Fitting an antibody Fv to an acidic site on a bacterial metallopeptidase family protein

How can a binder satisfy a cluster of carboxylates while also covering the proline, leucine and aromatic side chains among them? That is the problem posed by this site on a bacterial metallopeptidase family protein. Burying nonpolar surface is generally favorable, but every polar group taken out of water needs a new partner. All structures and outcomes here come from computation, and none from experiment.

Target sequence: MSDRPLQLTTEAFARIVEQAIARIPEEIRAVLDNVLISVKDRPTAAMLAEVGLGPDEPLFGIFLGVPLNERSLADPPLYPDTIHIFQDPLEEYCATREQLIEEIEITVVHEIAHFVGFSDEELERLGYG

Starting Fv: VH: EVQLVQSGAEVKKPGESLKISCKGSGYTFTWAYMGWVRQMPGKGLEWMGIIDPRDGYTRYSPSFQGQVTISADKSITTAYLQWSSLKASDTAMYYCARSRLYRGLDYWGQGTLVTVSS VL: DIVMTQTPLSSPVTLGQPASISCRSSQSVVNYYGNTKLSWLQQRPGQPPRLLIYDVSNRFSGVPDRFSGSGAGTDFTLKISRVEAEDVGVYYCMQAVQNPKTFGGGTKVEIK

The two are predicted to dock like this:
């Protein structure tokens, strides 16, 4: 209990996710018009293993879908493009709501960058380098 | 008030099996991870591996993969380190250490001395 | 594996004087999210290790403010501003950026 400074309800956390997304510059945020944002409690062991992470290594979010540059017009997507945001590791990492908003913003931007293939230069220009 | 209490010292012969334990208290056991660290006599620290007690997901150091088994029983807030066949070179102090995301190994057990000799 | 190299191996110090311990990593210890995963542990004689500093400079609960950590890139330092008798022991740096986690070889602090 005392080891974890933030313990939010699902609704409170979802509102913070909305606040964080609203801080993302419009050029980047517009990508999300076609992407679902989903909040989960924690990554599964399978997700961690797939990205090469051990149990106690952080994963705040993950994109599930086919990157735009790899899509086939002949094959529909197997599932909606989704960014999962993981509540428990974020609440363990962050001590304040302000830190949580900032970390979620960075997490979403990084997952968008993987989805659309933003260069390091583009992210740096926008303040995320 | 976080405490990790390990099972007592062991004196064993080569080829014997052994399972040592680490019981956590003073925190929610499934909100943290449990690691194991070896310290050979007069030597430094070696990370052996880590487990998530919620689902049993483990990761081992390559040096210990296949040499030991790490497990946990969350119903009794206990983690385990196990050998199927001890060697004399397994003589060491073994620590459990609780891991939190971003803090690393924050609370440590008192250690379990394992002595393997013929 | 990331190799952690500590210097000096031994640091005899007069009570009340400062001590400084260096740790160098063979590669970056900055994780995907930009956190530098470098910790310092203290092992007093006959005792288990305990966490002093995490993420380069953050003191763990109950650690006196005479302990401070600093560094960037691959070079890190633990300082004890005024060594007390209870500070005798071996100090280890540790990286937690990737598995396997690895420790420095240790630095023994002792009173001369």

Numbering runs sequentially along each chain, without an antibody scheme. Binder residues are marked VH or VL, and unmarked residues belong to the target. Each variant is made from and compared with the current lead, initially the starting Fv.

1. What happens with histidine in place of VH Arg100? Result: The modelled interface deteriorates sharply. The arginine forms salt bridges with target Asp3 and Glu92 and a hydrogen bond to the Asp3 backbone. The variant cannot be placed reliably, but histidine, shorter and mostly neutral, probably cannot serve both acids.

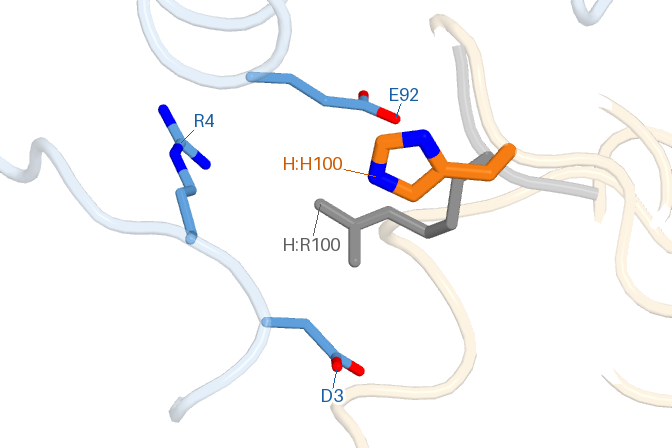
Histidine (orange) in place of VH Arg100 (gray), overlaid on the earlier pose, with target Asp3, Arg4 and Glu92 (blue). Each close-up shows one of several predicted models, with close polar atoms joined by dashes; the text counts only contacts that most of the models share.

2. How does isoleucine fare in place of VH Tyr57? Result: The variant is predicted to bind far worse. Tyrosine lies against Ala45, Leu48, Ala49, Gly54 and Pro55 and hydrogen-bonds to the Leu53 backbone. No dependable pose emerges with isoleucine, which presumably offers too little surface and has no hydroxyl.

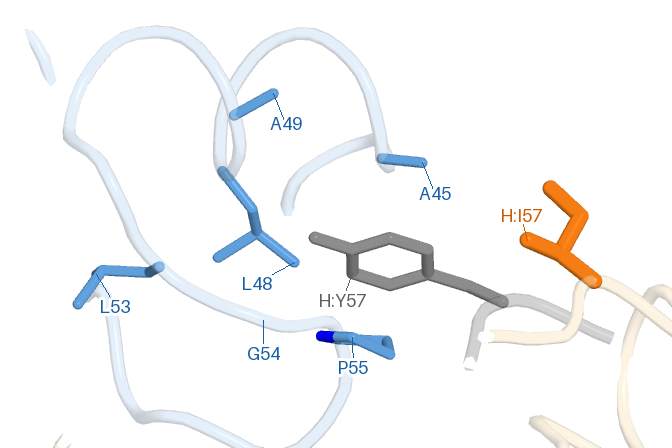
Isoleucine in place of VH Tyr57, with target Ala45, Leu48, Leu53 and Pro55.

3. What does asparagine do in place of VH Ile50? Result: It underperforms badly in silico. Isoleucine rests against Pro55 and Asp56. The variant's own contacts are uncertain, but a polar amide is probably a poor match for the proline ring.

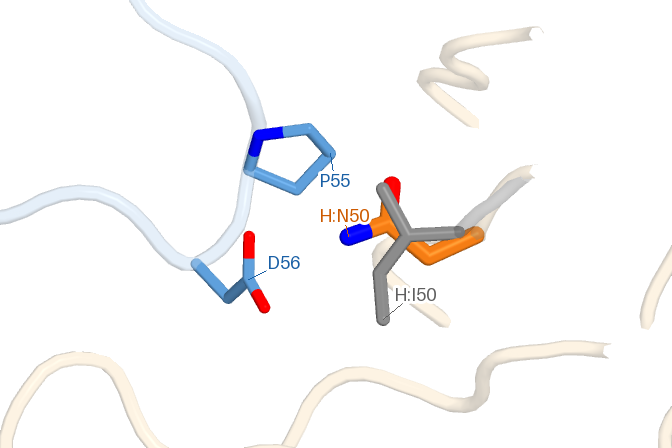
Asparagine in place of VH Ile50, overlaid on the earlier pose beside target Pro55 and Asp56.

4. What follows from valine in place of VH Leu101 together with phenylalanine in place of VL Asn35? Result: Predicted binding is much worse. The leucine contacts Asp56, Glu57, Pro58, Pro89 and Glu92, while the asparagine hydrogen-bonds to Tyr93. Valine has less reach and phenylalanine cannot make that bond, but the variant has no trustworthy pose, and neither replacement can be blamed alone.

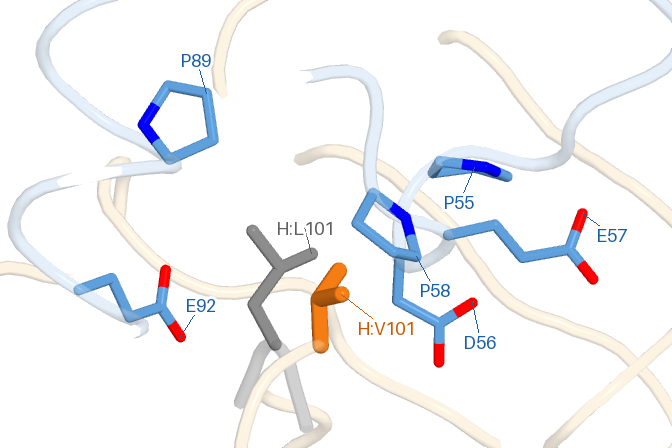
Valine in place of VH Leu101, overlaid on the earlier pose among target Asp56, Pro58, Pro89 and Glu92.

5. What about leucine in place of VL Asn35, on its own? Result: The modelled interface deteriorates greatly. Leucine is close to asparagine in size but cannot hydrogen-bond to Tyr93 through its side chain. With the pose unresolved, a need for a polar group here is an inference.

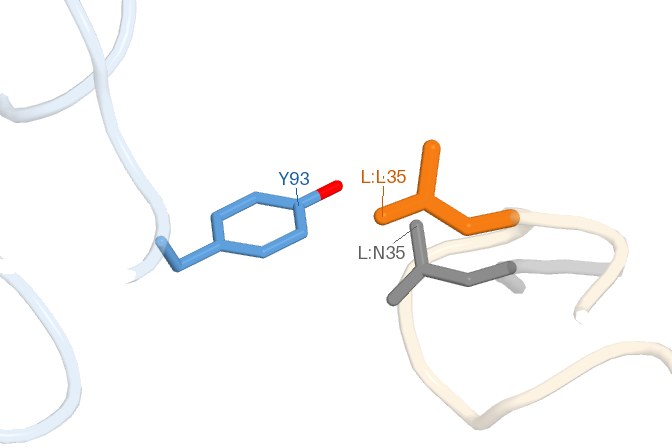
Leucine in place of VL Asn35, overlaid on the earlier pose beside target Tyr93.

6. How does the design respond to threonine in place of VL Tyr32? Result: It is predicted to bind far worse. Tyrosine leans on His110 and hydrogen-bonds to His114. The variant finds no convincing placement, perhaps because threonine is too short to reach the target.

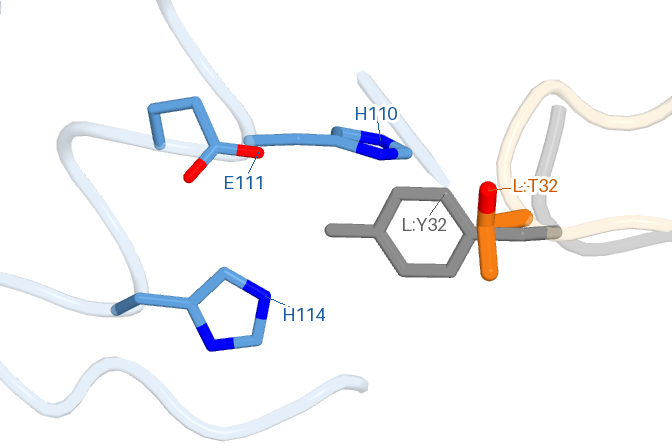
Threonine in place of VL Tyr32, with target His110, Glu111 and His114.

7. How does it respond to arginine in place of VL Tyr32? Result: The modelled interface improves, and this variant becomes the current lead. Arginine gives up both histidine contacts and only grazes Leu53, Pro58 and Leu59, so the contacts do not explain the gain. Its length and positive charge, both absent from threonine, may suit this acidic surface.

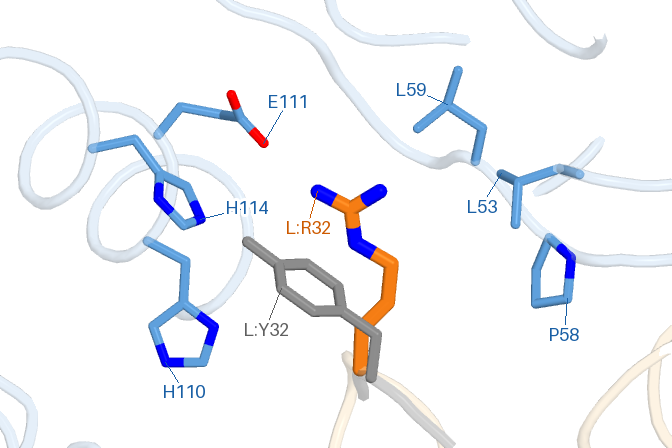
Arginine in place of VL Tyr32, with target Leu53, Pro58, Leu59, His110 and His114.

8. What does serine do in place of VL Asn99? Result: Predicted binding is about the same, and the current lead stays. The backbone hydrogen bond to Glu57 persists, serine adds one from its side chain, and VL Lys101 gains a salt bridge to the same acid. Meanwhile VH Asp106 comes near Asp3, a repulsion that may offset these gains.

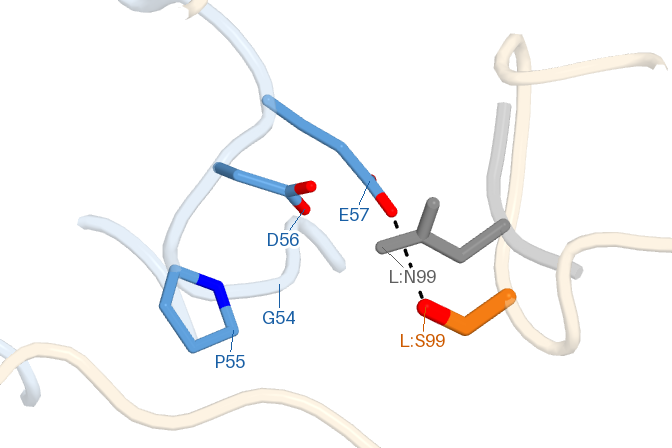
Serine in place of VL Asn99, with target Gly54 through Glu57.

9. What happens with threonine in place of VH Tyr57? Result: The variant underperforms in silico. The ring's broad packing and its bond to the Leu53 backbone give way to a faint touch on Ala45. New contacts, VH Trp31 with Gln7 and VH Arg59 with Pro55, apparently do not compensate. Like isoleucine, threonine seems too small for this patch.

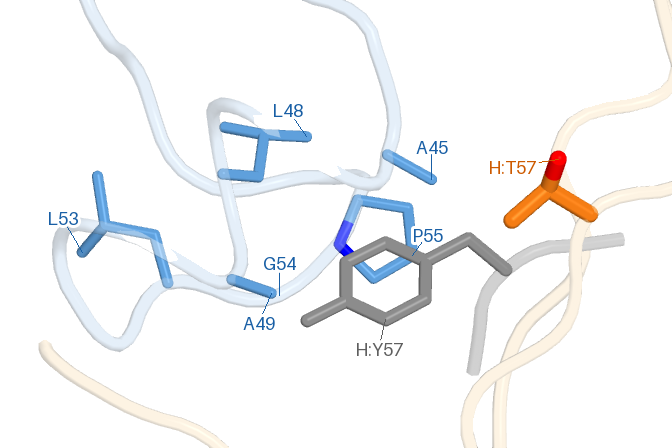
Threonine in place of VH Tyr57, with target Ala45, Leu48, Leu53 and Pro55.

10. How does arginine fare in place of VL Tyr33? Result: The modelled interface deteriorates severely. Tyrosine covers Pro58, Leu59 and Phe60 and hydrogen-bonds to the Phe60 backbone. Where the variant sits is unclear, but this nonpolar patch probably suits a ring better than a charge.

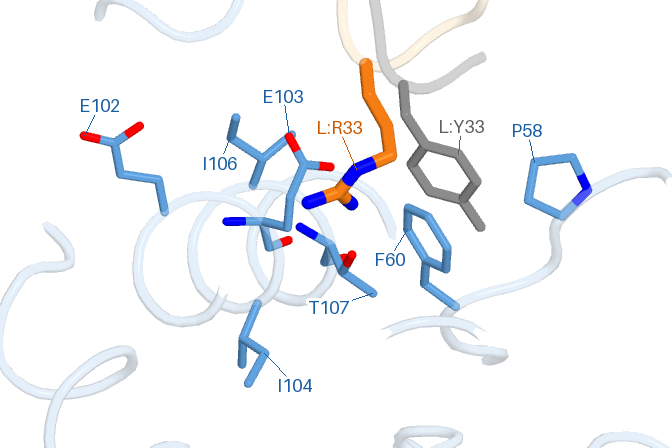
Arginine in place of VL Tyr33, overlaid on the earlier pose near target Pro58, Phe60 and Glu103.

11. What about tyrosine in place of VH Ile50? Result: It is predicted to bind much worse. No reliable pose shows what becomes of the packing against Pro55 and Asp56. The ring may be too bulky, which, taken with the asparagine variant, suggests a snug space for a modest nonpolar side chain.

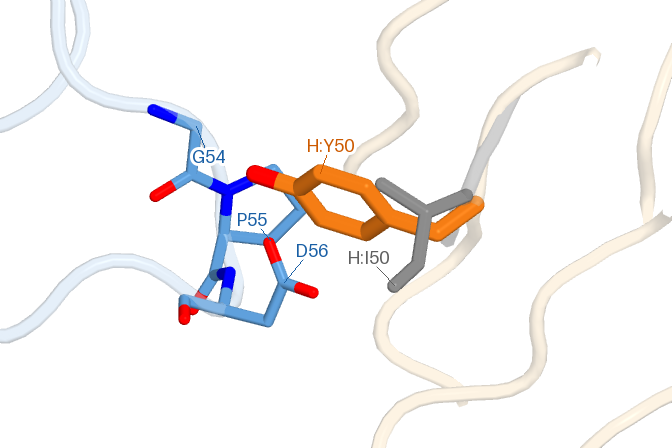
Tyrosine in place of VH Ile50, overlaid on the earlier pose beside target Gly54, Pro55 and Asp56.

12. What follows from leucine in place of VH Arg98? Result: The modelled interface deteriorates. The salt bridge to Asp3 disappears, and leucine makes no lasting contact with the target. VH Arg100 also loses its packing and salt bridge with Glu92, and VL Tyr33 its contact with Leu59, so the replaced arginine may help position other residues.

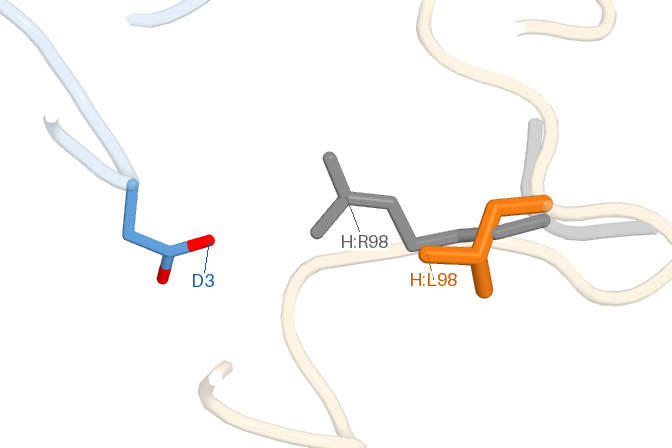
Leucine in place of VH Arg98, with target Asp3.

13. What happens with arginine in place of VH Tyr102 plus serine in place of VL Asn99? Result: The pair outperforms the current lead in silico, and both replacements are carried forward. Arginine lies against Tyr93 as tyrosine did, and serine again bonds to Glu57. VL Lys37 gains a hydrogen bond to Tyr93 and VL Lys101 a salt bridge to Glu57, although VH Ser99 loses its bond to Asp56 and VH Asp106 nears Asp3. Since the serine replacement alone was neutral, the gain probably comes from the arginine or from the combination.

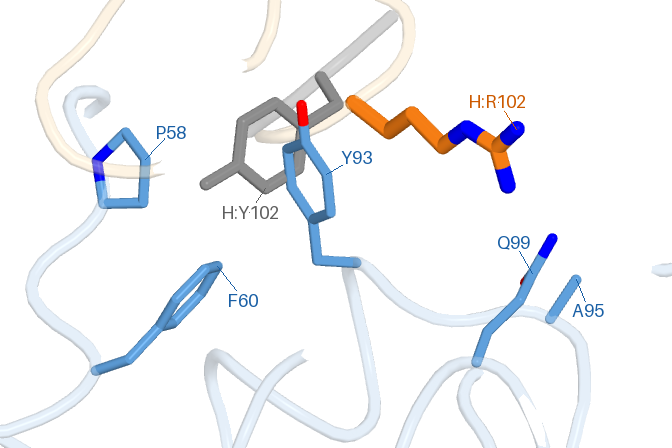
Arginine in place of VH Tyr102, with target Phe60, Tyr93 and Gln99.

14. How does tyrosine fare in place of VL Asn35? Result: The variant is predicted to bind better and becomes the current lead. Tyrosine trades the hydrogen bond to Tyr93 for one to Glu103 and nestles against both Phe60 and Tyr93. Elsewhere, VH Arg102 gains a bond to the Tyr93 backbone and VH Leu101 loses contact with Pro58. A polar tip, which leucine and phenylalanine lack, plausibly lets this position add packing while still hydrogen-bonding.

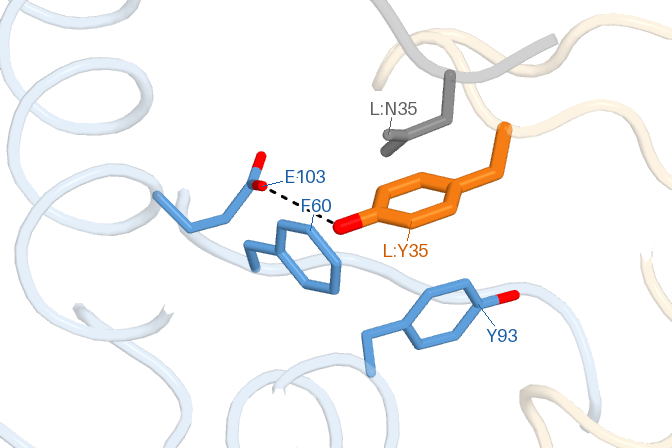
Tyrosine in place of VL Asn35, with target Phe60, Tyr93 and Glu103.

15. What follows from methionine in place of VH Thr58 together with lysine in place of VL Asn31? Result: The variant underperforms by a wide margin in silico. Methionine, like threonine, only brushes Pro55. Lysine exchanges slight contacts with Pro58 and Tyr93 for a salt bridge to Glu57, and VH Leu101 gains packing. However, VL Ser99 loses its bond to Glu57, and the VH Arg102 backbone its bond to Glu92. These mixed changes do not clearly explain so large a drop, and neither replacement is tested alone.

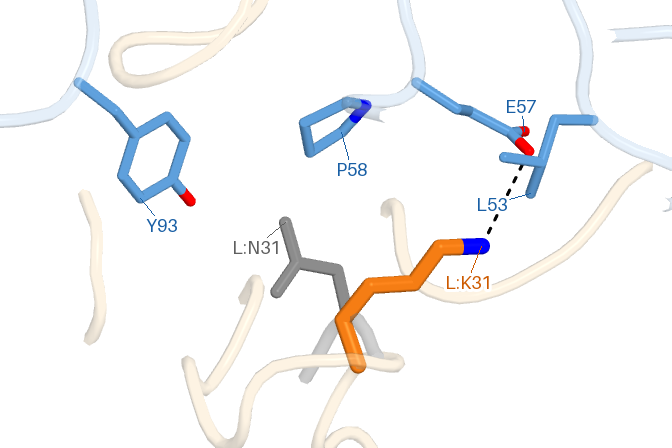
Lysine in place of VL Asn31, with target Leu53, Glu57, Pro58 and Tyr93.

The best design is variant 14, predicted to bind far better than the starting Fv, with a confidently modelled interface. It carries arginine in place of VH Tyr102, arginine in place of VL Tyr32, tyrosine in place of VL Asn35 and serine in place of VL Asn99.

Its sequence: VH: EVQLVQSGAEVKKPGESLKISCKGSGYTFTWAYMGWVRQMPGKGLEWMGIIDPRDGYTRYSPSFQGQVTISADKSITTAYLQWSSLKASDTAMYYCARSRLRRGLDYWGQGTLVTVSS VL: DIVMTQTPLSSPVTLGQPASISCRSSQSVVNRYGYTKLSWLQQRPGQPPRLLIYDVSNRFSGVPDRFSGSGAGTDFTLKISRVEAEDVGVYYCMQAVQSPKTFGGGTKVEIK

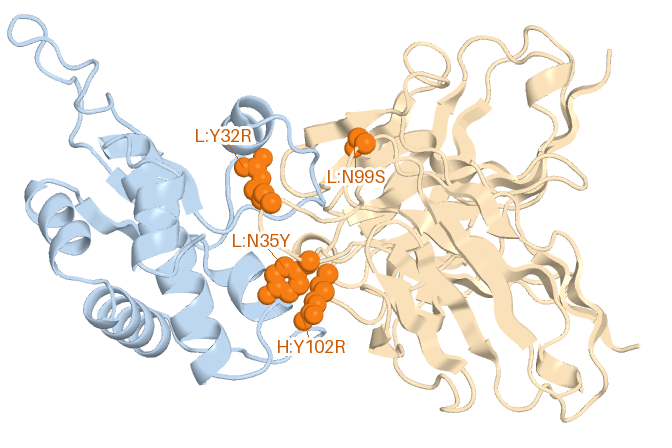
The whole final complex, with the target pale blue, the binder pale orange and the side chains that differ from the start as orange spheres.

What does this target want from a binder? The predictions favor long, positive side chains at its acids: VH Arg98 and VH Arg100 at Asp3, the latter also at Glu92, and VL Lys101 at Asp56 and Glu57. They favor tyrosine where nonpolar surface adjoins a hydrogen-bond partner, at VH 57, VL 33 and VL 35. Medium-sized aliphatic residues, VH Ile50 and VH Leu101, cover target prolines, though the leucine is never varied alone. Arginine is also favored at VL 32 and, alongside VL Ser99, at VH 102, for less evident reasons.

The predictions disfavor removing the charges that face Asp3, shortening VH 57 or VL 32, making VH 50 polar or bulky, and leaving VL 35 without a hydrogen-bonding group. Positive charge also needs the right setting: it fares poorly at VL 33, and a new salt bridge does not by itself ensure better predicted binding.